Designing a minibinder against a protein-tyrosine phosphatase

The target was a protein-tyrosine phosphatase family protein from Thiomicrorhabdus indica, or possibly one domain of it.

Target sequence: MTTQIYPICSIGKGKIAIMPKPDSDNLAQAMDDYSKEGISHIVSLLRAQEVEALQLQQEASFAAEEGIEFISFPIKDMDVPDRKAFEAFMDEHLPIILNGAYYSFHCHGGRGRAGTLAISVMVKSGYKLTDAVNLASEKRSDQVPVCDLQREFLQSL

Starting binder sequence: QRLSLREIAEEMLEIFAEMFEDQAEILAELLERYFKNPGSAEARRALKFIRFLYEEVYEWYRERKPEKAERLKELYEEFERRAR

The predicted pose of the binder on its target:
């Protein structure tokens, strides 16, 4: 019954992880597990239609019950964020992570979209891209990111 | 000779999985809900979202791999007709 969380690394005083979406039938348990891991912020990359299809409409309220901040930053599957929206996201959130917050990024599987955002944070914090990709892939035990569009996005940072 | 509804669903899933990581997994979850109780309100909601996913994936394939798109369309139309 263990919730799957993939801690990646420290970012300044904070930390980042990636993970698959929580089990919609066990949201209270998932949030308890995330809280015990020390996660302070969840970033969901699911689009509204995916949230509805997966019955995750209550994720934010269950996160709030545990004092976990919930952030929606939707990205299409096998795609990358809009560049302007991405820069605004980093301007707001990277300083919070650097100052001690523990962010976890999820999509459905916790590989493509979540991996792309986690690696983006690493690069923006000073990692070389190749090192960030290698570490994230090692921690996920799978290749992240998962497609050429995502790799090209990361290279452009 | 005629594929079962589950076999149709499995072939749709295989076509999704060739190019779409998360959408294939979402489709699998929706199909599981449908087959658990096909007459339920939950199954009807699942069919709505299966249609949404199909349309998105079909559009991608239509431009890039037309033979796969045509196969997916055949499978989805048969699935929808029998699941309805």
């Amino acid at each position: 019954m263990t919730t799957q969380i993939y801690p990646i690394c420290s970012i300044g005083k904070g930390k980042i992880a990636i993970m698959p979406k929580p089990d919609s039938d066990n949201l209270a348990q998932a949030m308890d597990d995330y809280s015990k891991e020390g996660i302070s912020h969840i970033v969901s990359l699911l689009r509204a239609q995916e949230v509805e299809a997966l019955q995750l409409q209550q994720e934010a309220s269950f996160a709030a019950e545990e004092g976990i901040e919930f952030i929606s930053f939707p990205i299409k599957d096998m795609d990358v964020p809009d560049r302007k929206a991405f820069e605004a996201f980093m301007d707001e959130h990277l300083p919070i992570i650097l100052n001690g917050a523990y962010y976890s990024f999820h999509c459905h599987g916790g590989r493509g979209r979540a991996g792309t955002l986690a690696i983006s944070v690493m690069v923006k914090s000073g990692y070389k891209l190749t090192d960030a990709v290698n570490l994230a892939s090692e921690k996920r035990s799978d290749q992240v990111p998962v497609c050429d569009l995502q790799r090209e996005f990361l290279q452009s940072l | 000779q005629r594929l079962s509804l589950r076999e149709i669903a499995e072939e749709m899933l295989e076509i999704f999985a060739e190019m779409f990581e998360d959408q294939a997994e979402i489709l699998a979850e929706l199909l599981e809900r449908y087959f658990k109780n096909p007459g339920s309100a939950e199954a009807r909601r699942a069919l709505k979202f299966i249609r949404f996913l199909y349309e998105e994936v079909y559009e991608w394939y239509r431009e890039r791999k037309p033979e796969k798109a045509e196969r997916l369309k055949e499978l989805y139309e048969e699935f929808e007709r029998r699941a309805r």

All structures and binding outcomes described here were computed, and none was measured.

Round 1 tested Asp22Pro/Glu29Leu against the starting design, the first reference. Binder Asp22 formed a salt bridge with target Arg113 and hydrogen bonds to the backbone of His108 and Gly109, while its own backbone bonded to Asp77. Binder Glu29 paired with target Lys21 and hydrogen-bonded to His108. The predicted strength of binding shrank sharply. The variant could not be placed reliably on the target, so its contacts were unknown. Losing both carboxylates plausibly explained this, and proline also lacks a backbone NH.

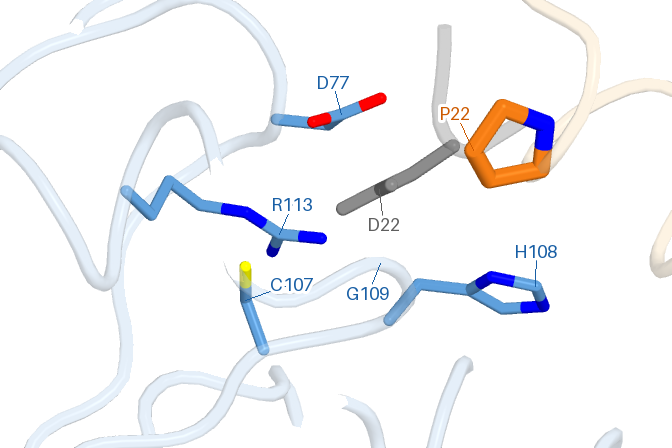
Asp22Pro near target Asp77, His108, Gly109 and Arg113, with the old side chain gray, the new one orange and the target's residues blue. Dashes in these pictures mark polar contacts in a single prediction; the text counts only contacts that most of the models share.

Round 2 tried Glu25Lys/Glu56Gln. Binder Glu25, in helix 2, touched target His108 and formed a salt bridge with Arg111, while Glu56, in helix 3, paired with target Arg47. The modelled interaction lost strength against the reference. No dependable pose emerged, but reversing one charge and removing another probably cost both arginine pairings.

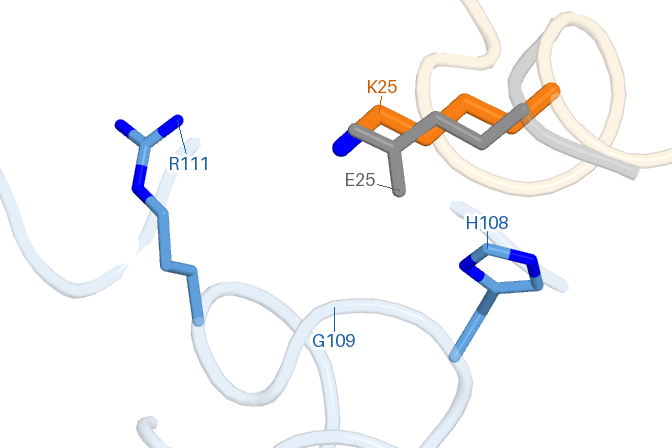
Glu25Lys beside target His108, Gly109 and Arg111.

Round 3 introduced Arg33Glu/Phe49Val. Binder Arg33 donated a hydrogen bond to the backbone of target Ala53, and Phe49, in helix 3, lay against target Glu52 and Ala53. In silico, the pair lowered affinity greatly. The binding geometry was uncertain. Glutamate cannot donate that bond and valine covers less surface, though either change could have been responsible.

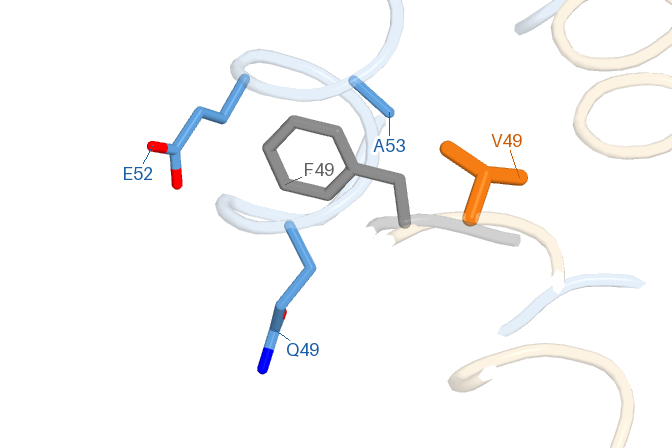
Phe49Val overlaid on the reference pose, with target Gln49, Glu52 and Ala53.

Round 4 examined Lys48Leu/Glu56Lys. Binder Lys48 had no lasting contact with the target, whereas Glu56 paired with target Arg47. The mutations rendered the binder far less potent in the prediction. With no trustworthy pose, the simplest inference was that lysine at 56 turned attraction to Arg47 into repulsion.

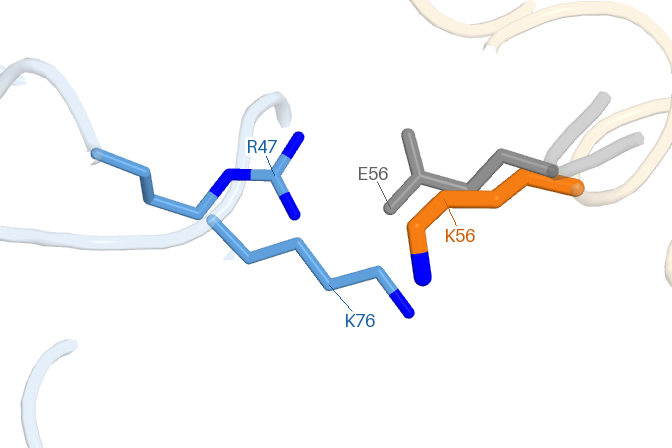
Glu56Lys overlaid on the reference pose, with target Arg47 and Lys76.

Round 5 tested Asp22Tyr alone, replacing the binder carboxylate held by target His108, Gly109 and Arg113. The variant gave a large predicted loss of affinity and no credible pose. This single change isolated position 22. Phosphatases of this family bind phosphate in a loop ending in arginine, and aspartate may have mimicked that anion as a bulky, neutral ring could not.

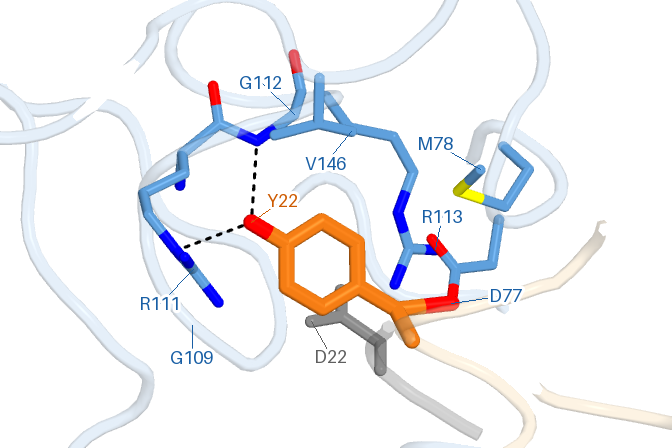
Asp22Tyr among target Asp77, Gly109, Arg111, Gly112 and Arg113.

Round 6 combined Asp22Tyr/Leu30Met. Binder Asp22 paired with target Arg113, while Leu30, further along helix 2, only grazed target Ala53. Computed binding strength dropped steeply, and the placement was unreliable. The tyrosine had done as much alone, so little could be learned about the methionine.

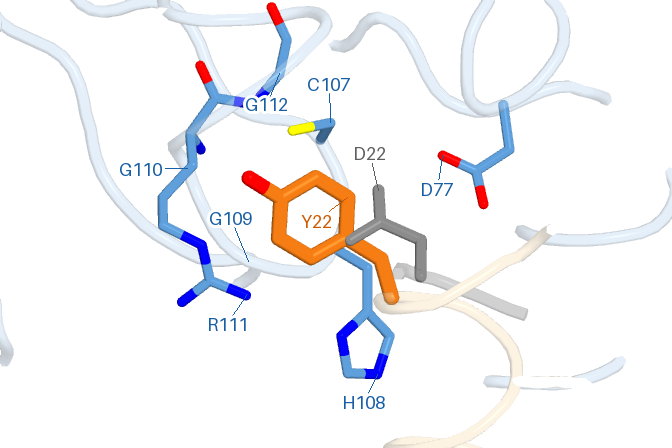
Asp22Tyr overlaid on the reference pose, with target Asp77 and the stretch from Cys107 to Gly112.

Round 7 tried Glu21Lys/Asp22Gln. Binder Glu21, in the loop before helix 2, formed a salt bridge with target Arg111, next to the one between Asp22 and target Arg113. The predicted interaction was much weaker than the reference's. No pose was convincing. Presenting a cation and a neutral amide to these arginines probably removed the charge complementarity.

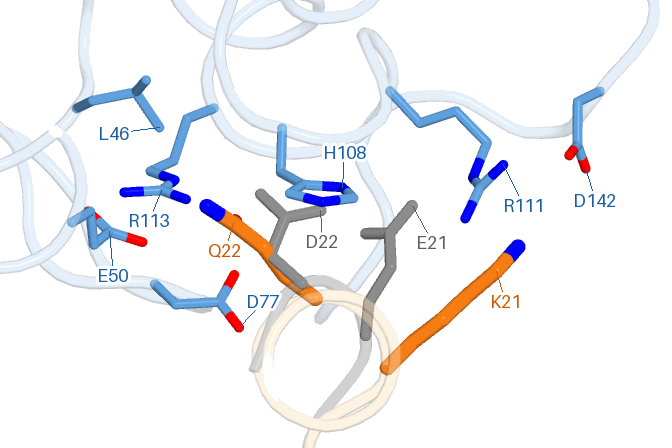
Glu21Lys and Asp22Gln overlaid on the reference pose, with target Asp77, His108, Arg111 and Arg113.

Round 8 introduced Asp22Glu/Phe49Tyr. Binder Asp22 bonded to the target's His108 and Gly109 backbone, and Phe49 rested on target Glu52 and Ala53. In silico, affinity fell, and the pose was uncertain. The decline was milder than with uncharged replacements at 22, suggesting that charge helped but the longer glutamate fitted poorly. The tyrosine's share was unknown.

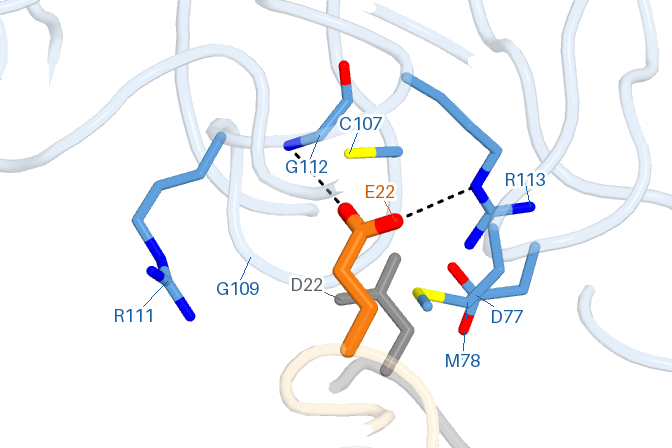
Asp22Glu near target Asp77, Gly109, Arg111 and Arg113.

Round 9 examined Arg33Lys/Glu56Lys. Binder Arg33 reached the backbone of target Ala53, and Glu56 paired with target Arg47. These changes were predicted to make the binder less potent. Its position could not be established, but a positive charge facing Arg47 was again a likely liability, and the shorter lysine at 33 may have missed Ala53.

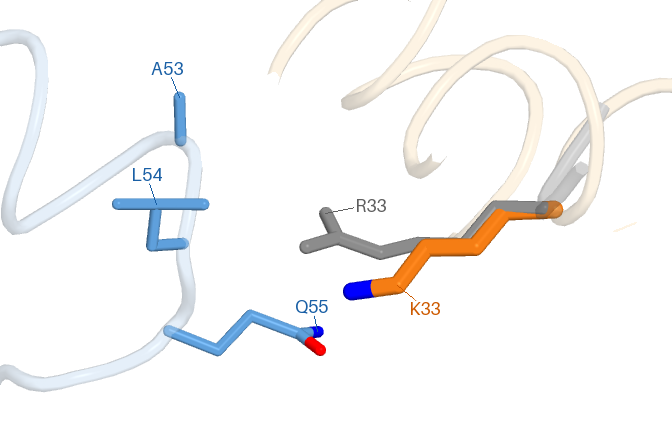
Arg33Lys overlaid on the reference pose, with target Ala53, Leu54 and Gln55.

Round 10 tested Asp22Thr/Gln23Thr at the start of helix 2. Both original residues lay against target Asp77 and bonded to it through their backbones, and Asp22 also engaged target Arg113. The result was a large predicted loss of affinity, without a reliable pose. Threonine cannot form that salt bridge, and its branched side chain is also a poor helix former.

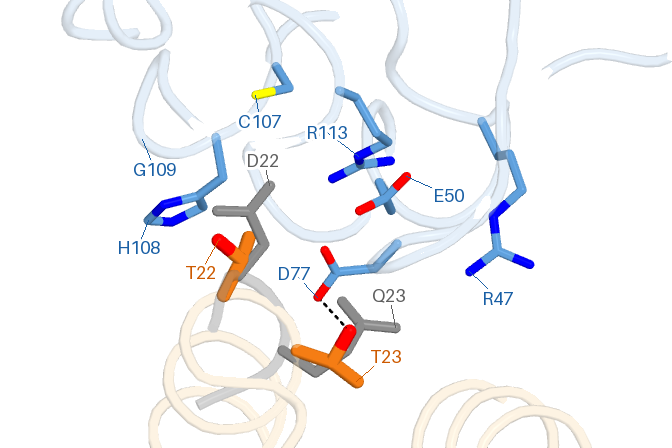
Asp22Thr and Gln23Thr with target Glu50, Asp77, His108 and Arg113.

Round 11 tried Asp22Thr/Glu29Arg, altering the binder's partners for target Arg113 and Lys21, respectively. Modelled binding strength fell a long way. The arrangement was unresolved, but the loss of Asp22 was probably compounded by placing arginine opposite a lysine.

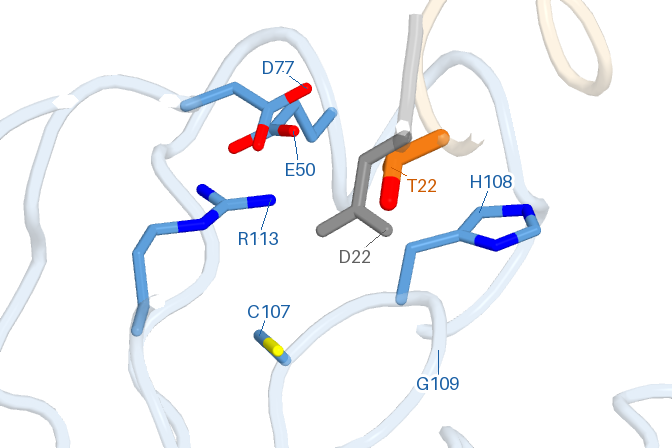
Asp22Thr near target Asp77, His108, Gly109 and Arg113.

Round 12 introduced Leu30Ser alone, at a binder residue that merely brushed target Ala53. The computed interaction weakened relative to the reference, and no firm pose was found. So faint a contact did not explain the result. Leucine may have supported the binder's own helix or core.

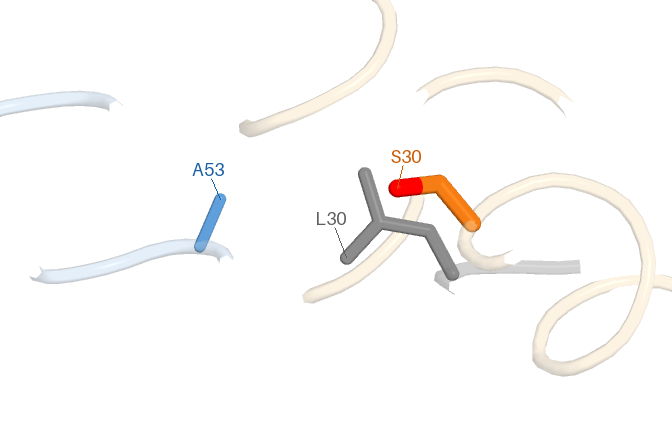
Leu30Ser beside target Ala53.

Round 13 examined Glu21Val/Asp22Glu, changing the binder acids paired with target Arg111 and Arg113. In silico, the pair reduced affinity. The pose was doubtful, but valine could not have kept a salt bridge. As in round 8, glutamate at 22 accompanied a milder decline than neutral residues did. The starting design was still the reference.

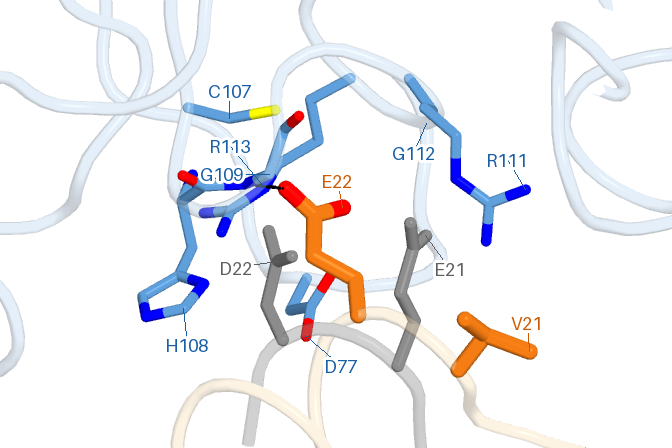
Glu21Val and Asp22Glu with target Asp77, His108, Arg111 and Arg113.

Round 14 tested Gln23Leu/Phe49Asp. Binder Gln23 lay against target Asp77 and bonded to it through the backbone, while Phe49 covered target Glu52 and Ala53. The mutations rendered the binder far more potent in the prediction, and the variant became the reference. Leu23 kept the Asp77 contacts and also reached target Glu50. Asp49 still touched Ala53 but sat near the like charge of target Glu52. Elsewhere, binder Leu30 settled onto Ala53, and binder Glu21 stopped packing against target Arg111. Leucine's nonpolar bulk and helix preference offered a likelier explanation than the new charge, but neither mutation was tested alone.

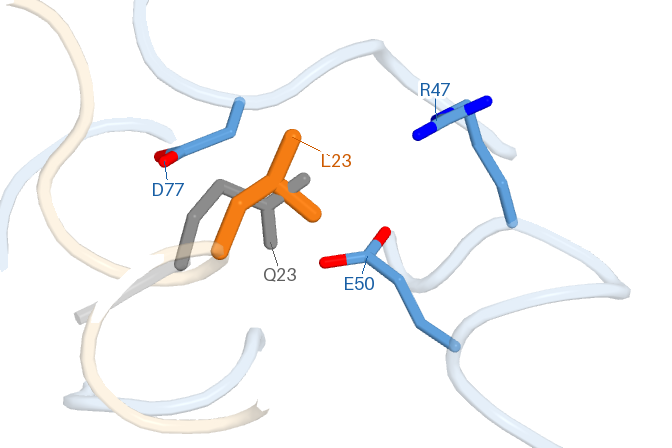
Gln23Leu with target Arg47, Glu50 and Asp77.

Round 15 tried Met19Gly/Phe52Arg. Binder Met19, in helix 1, only skimmed target Met78. Binder Phe52 had originally touched target Gln49 but had no persistent contact in the current reference. The variant gave a predicted gain in affinity and was carried forward. Binder Arg52 formed a salt bridge with target Glu52, and Gly19 remained marginal to Met78. Binder Glu21 now packed against target Arg111 and Val146. The arginine may have offset the crowded negative charge around binder Asp49, and glycine may have eased the nearby turn, though their effects were not separated.

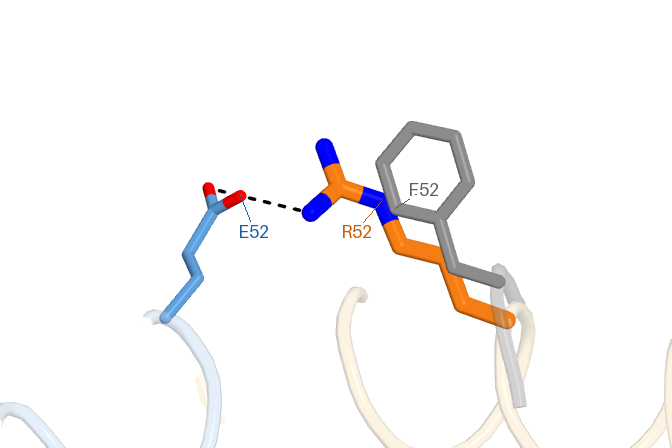
Binder Phe52Arg beside target Glu52.

Round 16 introduced Ala24Pro alone, at a site in helix 2 with no stable target contact. The predicted strength of binding grew, and this variant became the reference. Pro24 made no stable contact either. Binder Glu21 gained packing on target Met78, while Asp22 lost its packing on target Arg113, keeping the salt bridge, and Leu23 left target Glu50. The effect was probably indirect: proline suits the first turn of a helix and may have stiffened the segment presenting Glu21 and Asp22.

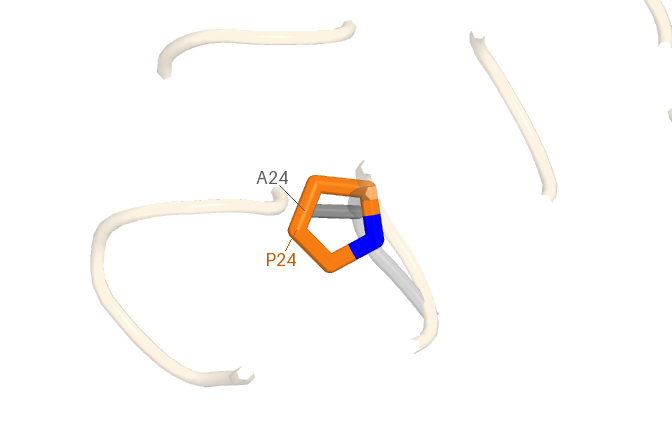
Binder Ala24Pro, with no target residue near enough to be drawn.

Round 17 examined Gly19Met/Leu23Ala. Binder Gly19 scarcely touched target Met78, while Leu23 packed against target Asp77 and bonded to it through the backbone. The modelled interaction lost a great deal of strength against the reference. Met19 added no substantial contact, and Ala23 kept the backbone bond but lost the packing. Position 23 probably needed a larger side chain, although restoring methionine may also have hindered the turn.

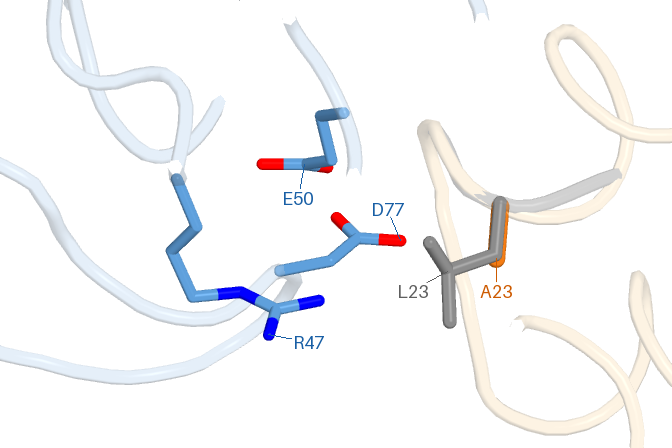
Leu23Ala with target Arg47, Glu50 and Asp77.

The best design overall came from round 16 and carried Met19Gly/Gln23Leu/Ala24Pro/Phe49Asp/Phe52Arg. It was predicted to bind far better than the starting design, with a confidently modelled interface.

Final binder sequence: QRLSLREIAEEMLEIFAEGFEDLPEILAELLERYFKNPGSAEARRALKDIRRLYEEVYEWYRERKPEKAERLKELYEEFERRAR

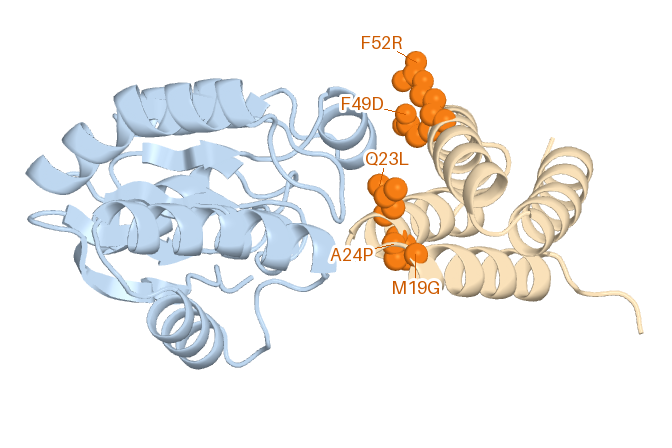
The final complex, with the target pale blue, the binder pale orange and the side chains that differ from the start as orange spheres.

For this target, the predictions favored a short carboxylate at binder position 22, facing target Arg113 and the backbone of His108 and Gly109. Around it they favored glutamates at binder positions 21, 29 and 56 for target Arg111, Lys21 and Arg47, and at 25 against His108, although these were only changed in pairs of mutations. The binder backbone from 21 to 23 held target Asp77, with leucine preferred at 23, proline at 24 and possibly glycine at 19.

Along the target helix, the favored design placed binder Ile26, never varied, against Glu50 and Leu54, and binder Leu30 on Ala53. Binder Arg33 bonded to the Ala53 backbone, and binder Arg52 paired with target Glu52. Position 49 did not need an aromatic ring. The predictions argued against replacing Asp22, even with glutamate, putting positive charges opposite the target's basic residues, or shrinking the leucines at 23 and 30.